The target was Sex-regulated protein janus-A from Drosophila simulans.

Target sequence: MNRFQLLSKGLRLIHKMSEEALAGVPLVHISPEGIFKYVMINVIDGGDASKAVIRGFADCTWHADIFEREEEVFKKLGLRAECPGGGRIEHNPDKKYLKVYGYSQGFGKADHAQTKRILATKYPDYTIEISDEGY

Starting minibinder sequence: GLTGREQLYLAEARKIYNAILKALEELQAEHPPGSPEAQQIERIVQLMKDNKALFIRILFREIKRIRGDQ

Predicted structure:
């Protein structure tokens, strides 16, 4: 393969890599229990295909901490990230219960109905409540 | 467990990955350090290095498909 063919193949591989990376991004990664902040993240590949994912961690004080941590992970995979909003999750694994409520002062309120649908892919036997109230 | 044929495809994938990376690094060196062109190439090189296993896996699948393995 000559140099031009190698560089052209390299560019095509970058695009394919971002598609594969997006497919492998988990839809849900949240703390296993407790009450914690969460964000919805739109993760976008090099071809502008996107996936909405849910992230929330008890060890993050601010919604921005969650987003920035995940954005760095996605950037290393060649992906872009946008935050359409956030809130809080109450996760009670003993009762198989999730509550999705509140909002982020900085990012706004996430679409909690969409968050519920996404959470159900990982917790199909849970009771998942949503509320547009609270903080 | 990879088959013997799959091991050959994987070795080919590694060779192509290394050849692409080398071509990019050579192109980067043709531009002034810190130039917009060198910076763009550097970002691509870093992306390839950070995701080496995934790039090699993609190449492996393409070689396997082209060679007619299923």
């Amino acid at each position: 393969m000559n140099r031009f063919q190698l560089l052209s193949k390299g560019l095509r591989l970058i695009h394919k890599m971002s598609e594969e990376a997006l497919a492998g991004v988990p839809l849900v990664h949240i703390s296993p229990e407790g009450i914690f902040k969460y964000v919805m993240i739109n993760v976008i590949d090099g071809g502008d295909a996107s996936k909405a994912v849910i992230r929330g961690f008890a060890d993050c004080t601010w919604h921005a901490d969650i987003f920035e941590r995940e954005e760095e992970v996605f950037k290393k995979l060649g992906l872009r990230a946008e935050c359409p909003g956030g809130g809080r999750i109450e996760h009670n694994p003993d009762k198989k219960y999730l509550k999705v409520y509140g909002y982020s002062q900085g990012f706004g309120k996430a679409d909690h109905a969409q968050t519920k649908r996404i959470l159900a892919t990982k917790y199909p036997d849970y009771t998942i409540e949503i509320s547009d109230e609270g903080y | 467990g990879l088959t013997g044929r799959e091991q050959l495809y994987l070795a080919e994938a590694r060779k192509i990955y290394n050849a692409i990376l080398k071509a990019l690094e050579e192109l980067q060196a043709e531009h002034p350090p810190g130039s917009p062109e060198a910076q763009q190439i550097e970002r691509i090189v870093q992306l390839m290095k950070d995701n080496k296993a995934l790039f090699i896996r993609i190449l492996f699948r393409e070689i396997k498909r082209i060679r007619g393995d299923q």

All structures and binding outcomes here came from computed models of the complex, and none was measured.

## Mutant 1: L59I+R61E

L59I+R61E made predicted binding far weaker than that of the starting design. On the binder's helix 3, L59 had rested against target L13, and R61 had formed a salt bridge with target E20. The mutant could not be placed reliably on the target. A glutamate facing E20 may have been repelled, but that effect could not be separated from the change of shape at position 59. The starting design remained the running best.

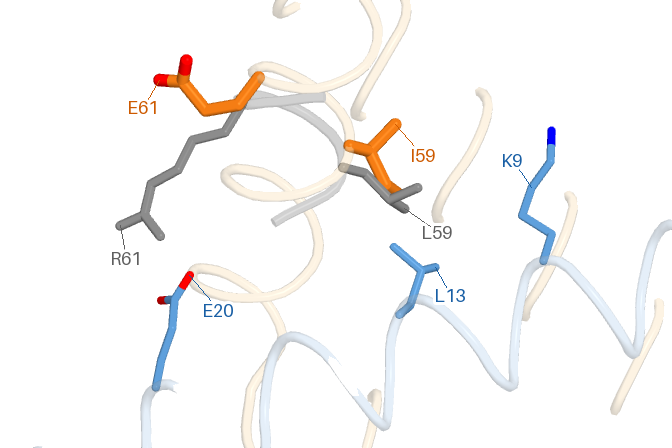
L59I+R61E beside target K9, L13 and E20, with old side chains in gray, new ones in orange and target residues in blue. Dashes in these pictures mark polar contacts in a single prediction; a bond that most other predictions lack is treated as absent in the text.

## Mutant 2: E62I

Applied to the running best, E62I strongly disfavored modelled binding. Binder E62, on helix 3, had paired with the positive charge of target K9, which isoleucine cannot do. Losing that salt bridge was a plausible cause, although the new complex was too uncertain to inspect. The mutation was dropped.

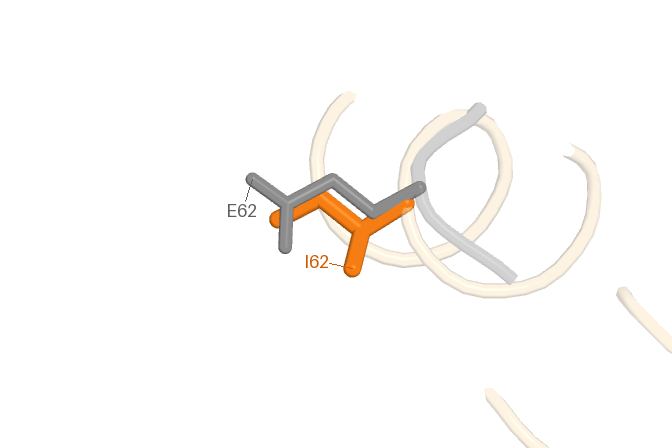
E62I, with the old binder laid onto the new pose and no target residue near enough to draw.

## Mutant 3: I58F

The sequence containing I58F was predicted to bind the target far more loosely. Binder I58 had sat on helix 3 among target L13, K16, M17 and E20. No dependable arrangement emerged with phenylalanine, suggesting that this closely surrounded spot did not accommodate a rigid ring. Isoleucine stayed.

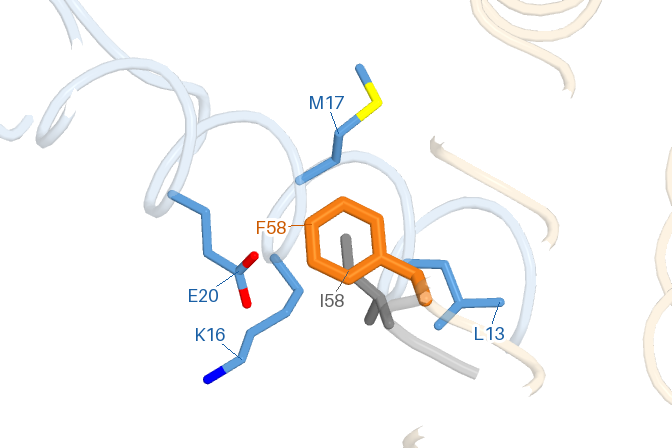
I58F among target L13, K16, M17 and E20.

## Mutant 4: L47R+N51Q

What L47R+N51Q produced was slightly weaker predicted binding. On the binder's helix 2, L47 had touched target M17 and G78, whereas arginine reached only G78. In the following loop, Q51 stayed against target M17 but lacked the hydrogen bond from N51 to the backbone of target K76. Binder A23 also left target L6, and binder E62 lost its salt bridge to target K9. Any of these losses could have contributed, and neither mutation was kept.

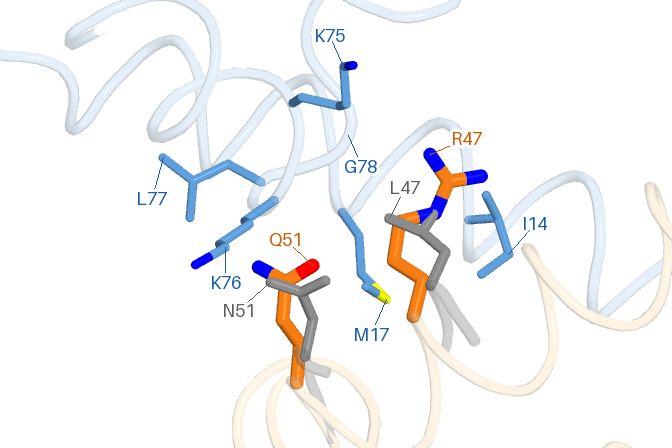
L47R+N51Q with target I14, M17 and K75 through G78.

## Mutant 5: A23F+D50R

With A23F+D50R made, the binder was expected to bind the target slightly worse. On helix 1, F23 kept alanine's contacts with target L6 and L7 and added R3. On helix 2, R50 lay against target K76, which D50 had only grazed. However, binder I16 lost target K9, and binder A19 and I20 both lost target L6. The larger ring may have propped helix 1 away from the target, though it was not tested alone. The pair was set aside.

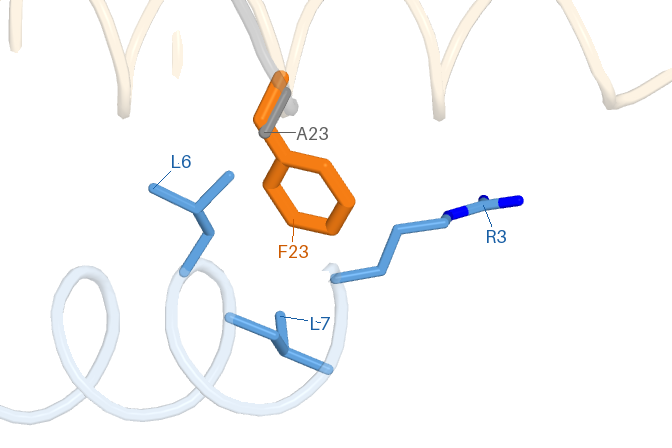
A23F next to target R3, L6 and L7.

## Mutant 6: E30Q

E30Q made computed binding far weaker. Binder E30, on helix 1, had formed a salt bridge with target R3, and the mutant gave no trustworthy complex. Because glutamine has nearly the shape of glutamate but is neutral, the result pointed to the charge as the useful feature. E30 was retained.

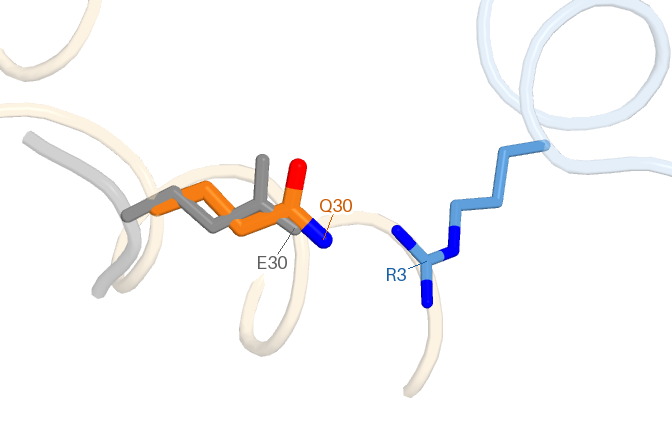
E30Q alongside target R3.

## Mutant 7: N51M

Applied to the running best, N51M was roughly binding-neutral in the prediction. This binder loop position kept its contact with target M17, gave up the hydrogen bond to the backbone of target K76, and gained target L77. Extra nonpolar packing apparently offset the lost polar bond. With no clear gain, asparagine stayed.

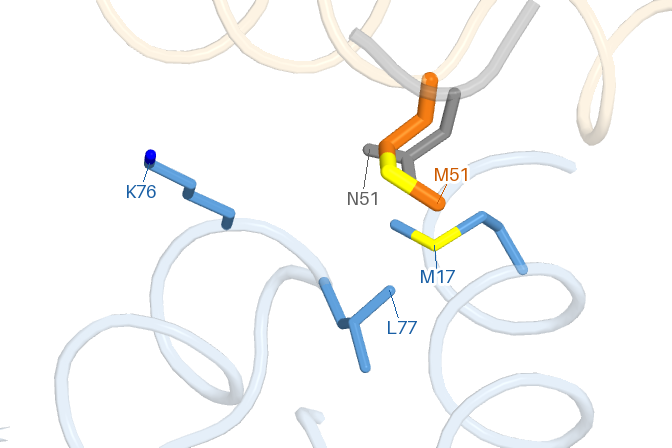
N51M near target M17, K76 and L77.

## Mutant 8: I20W

The sequence containing I20W bound the target far more loosely in the model. Binder I20, on helix 1, had fitted against target L6, K9 and G10. Glycine lets a neighboring helix approach closely, so tryptophan was probably too bulky for the gap, although its own placement was unreliable. The mutation was not carried forward.

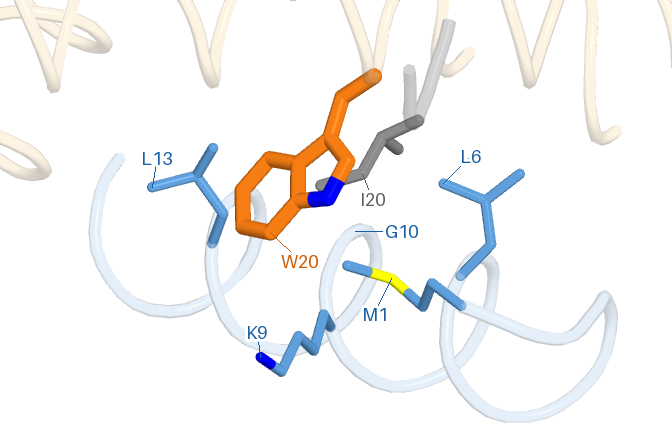
I20W with target M1, L6, K9, G10 and L13.

## Mutant 9: I58K

What I58K produced was far weaker modelled binding. The packing of binder I58 against target L13, K16, M17 and E20 gave way to a poorly defined complex. Lysine might in principle have paired with E20, but it also brought charge toward nonpolar side chains and the positive K16. Together with I58F, this suggested a need for a compact aliphatic residue, and I58 remained.

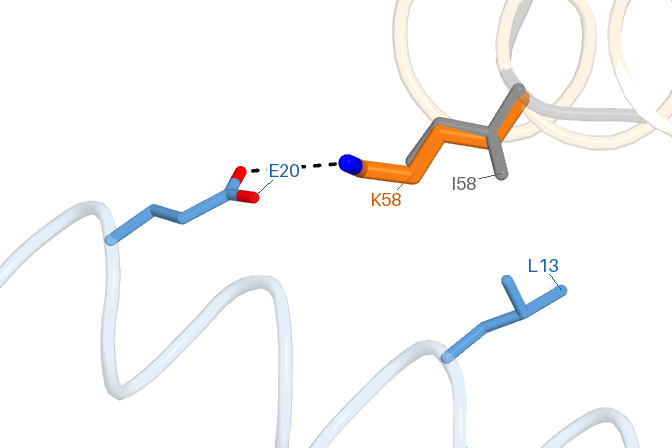
I58K near target L13 and E20, with the old binder laid onto the new pose.

## Mutant 10: I16L+N51R

With I16L+N51R made, the binder was predicted to bind the target worse. On helix 1, L16 kept isoleucine's contact with target K9 and also reached target M1. In the loop, R51 leaned on target K76 but lost both the backbone hydrogen bond and the contact with target M17. Binder I58 also parted from target E20. The losses around the loop offered a possible explanation, but neither mutation was isolated. Both were left out.

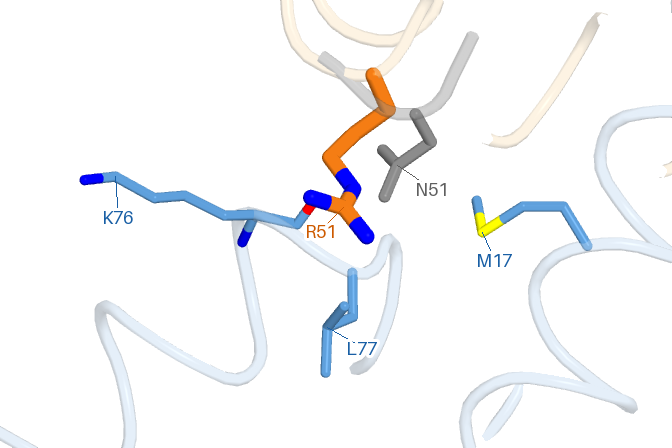
N51R beside target M17, K76 and L77.

## Mutant 11: I44V+R61L

I44V+R61L made predicted binding weaker. Binder I44, on helix 2, had touched target I14, while binder R61 had paired with target E20. Valine shortened the first side chain and leucine removed the charge of the second. Either could have mattered, and the modelled complex was too uncertain to tell. The starting design was still the running best.

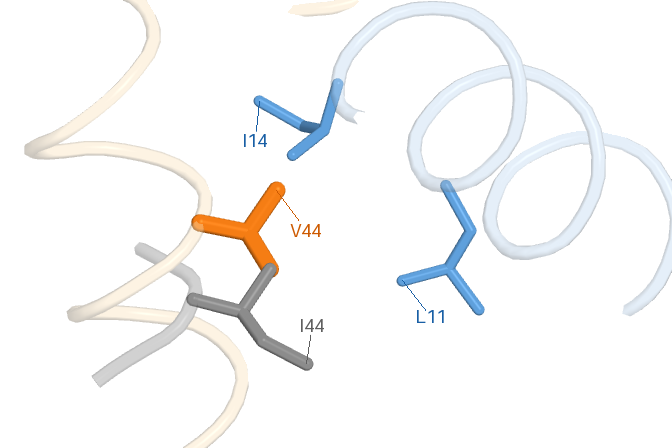
I44V with target L11 and I14.

## Mutant 12: L24F+I44Y

Applied to the running best, L24F+I44Y strongly favored predicted binding. On the binder's helix 1, L24 had touched only target L7, whereas F24 spanned L7, G10, L11 and I14. On helix 2, Y44 kept the contact with target I14 and added L11.

The two rings thus reached the same nonpolar stretch of the target from different helices, and probably filled space that the smaller side chains had left open. Their separate shares were unknown. The double mutant became the running best.

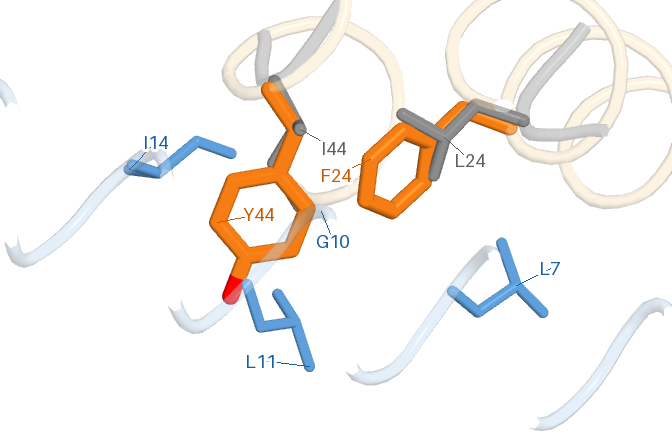
L24F+I44Y with target L7, G10, L11 and I14.

## Mutant 13: I16L+F55A

The sequence containing I16L+F55A was computed to bind the target slightly more tightly. Binder L16 again touched target M1 as well as K9. On helix 3, A55 still met target L13 and M17 but no longer reached I14, which binder L47 now contacted. Binder I20, F24 and L27 lost touch with target L6, I14 and R3, respectively.

These contacts did not readily explain a gain. Removing a ring may have eased crowding near target I14, or L16 may have helped. Both mutations entered the running best.

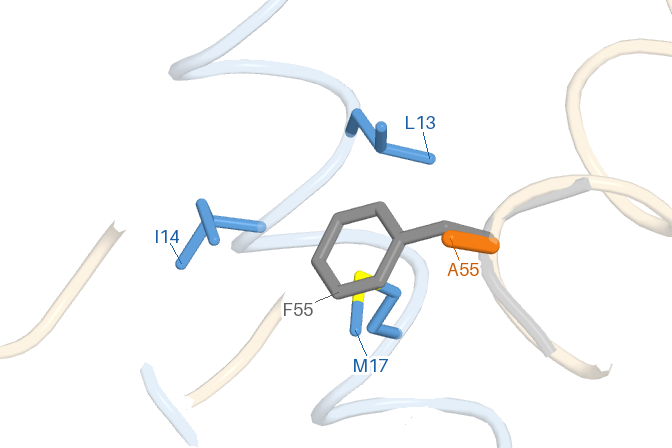
F55A near target L13, I14 and M17.

## Mutant 14: L16E

What L16E produced was slightly tighter predicted binding. Binder position 16 gave up target M1, but glutamate still lay along target K9 and added a salt bridge to it. Lysine offers both a hydrocarbon stem and a charged tip, and engaging both seemed worth a little more than the lost contact. E16 was carried forward.

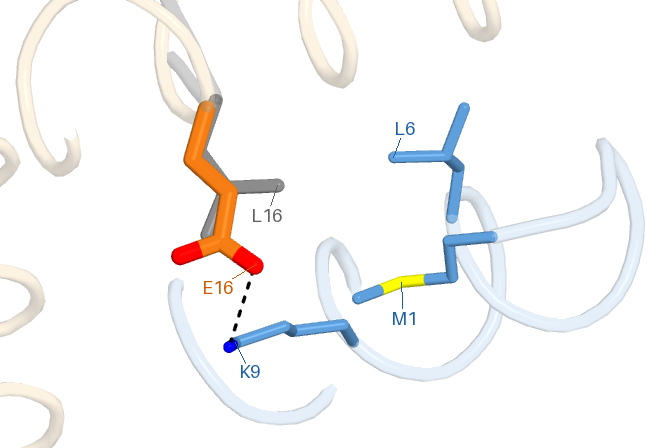
L16E with target M1, L6 and K9.

## Mutant 15: G1Q

With G1Q made, the binder was expected to bind the target about equally well. Neither glycine nor glutamine at the binder's N-terminus made a consistent contact with the target, which fitted the lack of effect. Binder I20 lost its contact with target K9 at no evident cost. The running best kept G1.

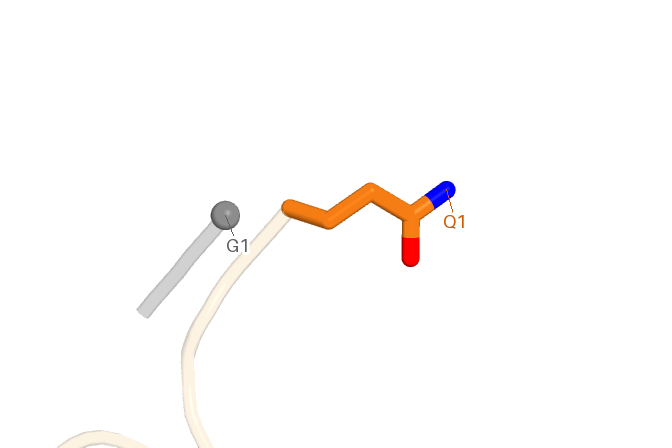
G1Q, with no target residue near enough to draw.

## Mutant 16: Y44H+I66E

Y44H+I66E made essentially no difference to modelled binding. Like tyrosine, binder H44 touched target L11 and I14, while position 66 on helix 3 had no stable contact before or after. Target I14 gained binder F24 and M48 but lost L47, and binder E62 met target K16. A smaller ring appeared tolerable in this combination, perhaps because its neighbors repacked. Neither mutation was adopted.

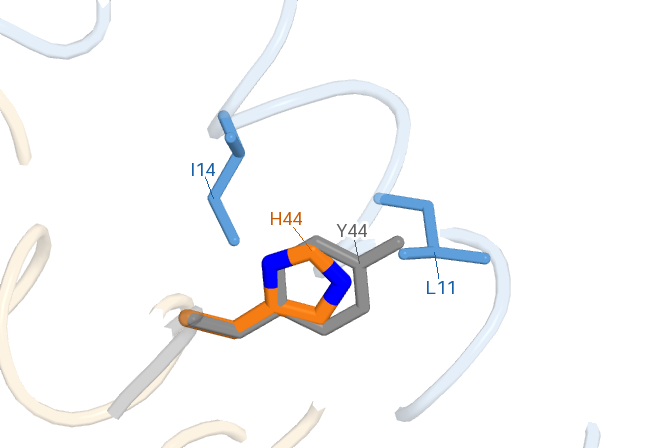
Y44H beside target L11 and I14.

## Mutant 17: A19Y+R61N

Applied to the running best, A19Y+R61N was about neutral for predicted binding. On helix 1, Y19 touched target L6 as alanine had. Binder N61 made no lasting contact, but binder R57 took over the salt bridge to target E20, which may have cushioned the loss of R61. Binder I20 also exchanged target K9 for L6, and binder M48 reached target I14. The running best was unchanged.

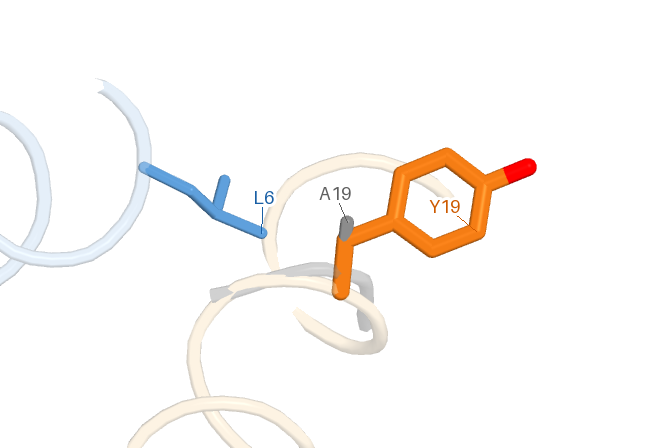
A19Y next to target L6.

## Mutant 18: Y44H+D50N

The sequence containing Y44H+D50N was predicted to bind the target more loosely. Binder H44 retained target L11 and I14, and N50, like D50, only brushed target K76. Binder F24 gained target I14, and binder M48 gained target L13 and I14, while binder A23 and L54 lost target L6 and E20, respectively.

Since Y44H had been tolerated alongside I66E, removing a negative charge near target K76 was a possible cause. Neither mutation was tested alone, however, and the contacts gave no clear answer. The pair was dropped.

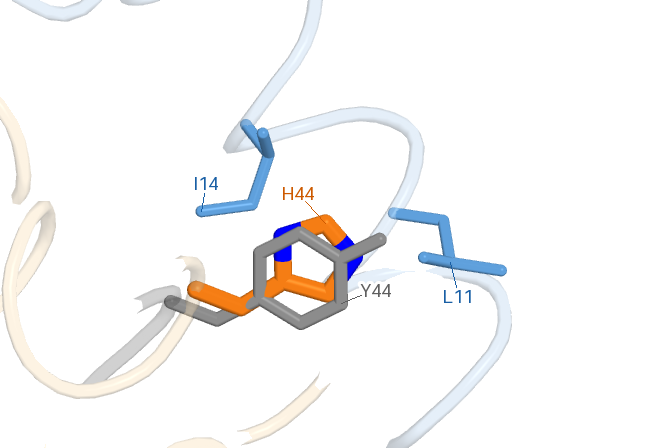
Y44H with target L11 and I14.

## Mutant 19: E16L+L27E

What E16L+L27E produced was weaker computed binding. Binder L16 still touched target K9 but could not form the salt bridge. Further along helix 1, E27 kept target L7 and replaced leucine's packing against target R3 with a salt bridge. Binder E26 also paired with R3 and binder M48 met target L13, while binder L47 and L54 lost target I14 and E20, respectively.

Reversing L16E probably accounted for part of the decline, and a charge beside the nonpolar target L7 may have added to it. Neither mutation was kept.

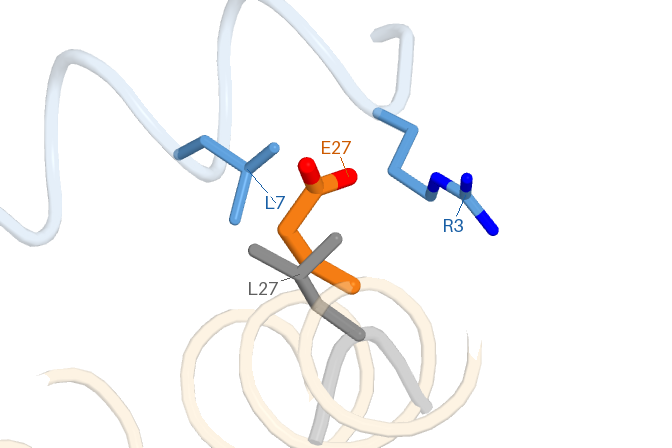
L27E near target R3 and L7.

## The overall best

Mutant 14 was the overall best, with far stronger predicted binding than the starting design and a confidently modelled interface. It differed from the start by I16E+L24F+I44Y+F55A.

Final sequence: GLTGREQLYLAEARKEYNAILKAFEELQAEHPPGSPEAQQIERYVQLMKDNKALAIRILFREIKRIRGDQ

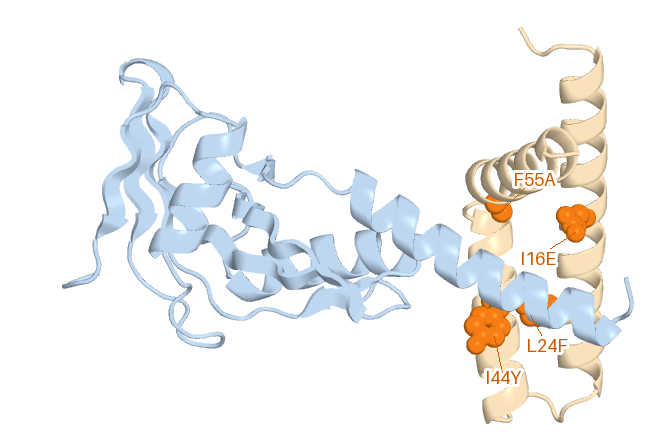
The whole final complex, with the target in pale blue, the binder in pale orange and side chains that differ from the start as orange spheres.

## What the predictions favored

The predictions favored a binder that covered the nonpolar helical face formed by target L6, L7, G10, L11, L13, I14 and M17. The largest gain came from aromatic residues at binder positions 24 and 44 together, around target L11. Binder I20 and I58 appeared to need compact aliphatic side chains, with A19, A23, L27, L47, L54 and L59 completing the surface. Alanine sufficed at binder position 55 once the two rings were present. Binder position 51 accepted asparagine or methionine, both of which touched target M17.

Around this core, the models favored complementary charges: binder E30 for target R3, binder E16 for target K9, and an arginine for target E20, supplied by binder R61 or, in one mutant, R57. Binder E62 mattered in the starting design, although its salt bridge to target K9 was absent from the final interface.

The changes to avoid, by these predictions, were tryptophan at binder position 20, phenylalanine or lysine at 58, and the charge-removing E30Q and E62I, each very costly on its own in the starting design. Glutamate at binder position 27 or 61 and arginine at 51 were also suspect, though each was tried only alongside another mutation.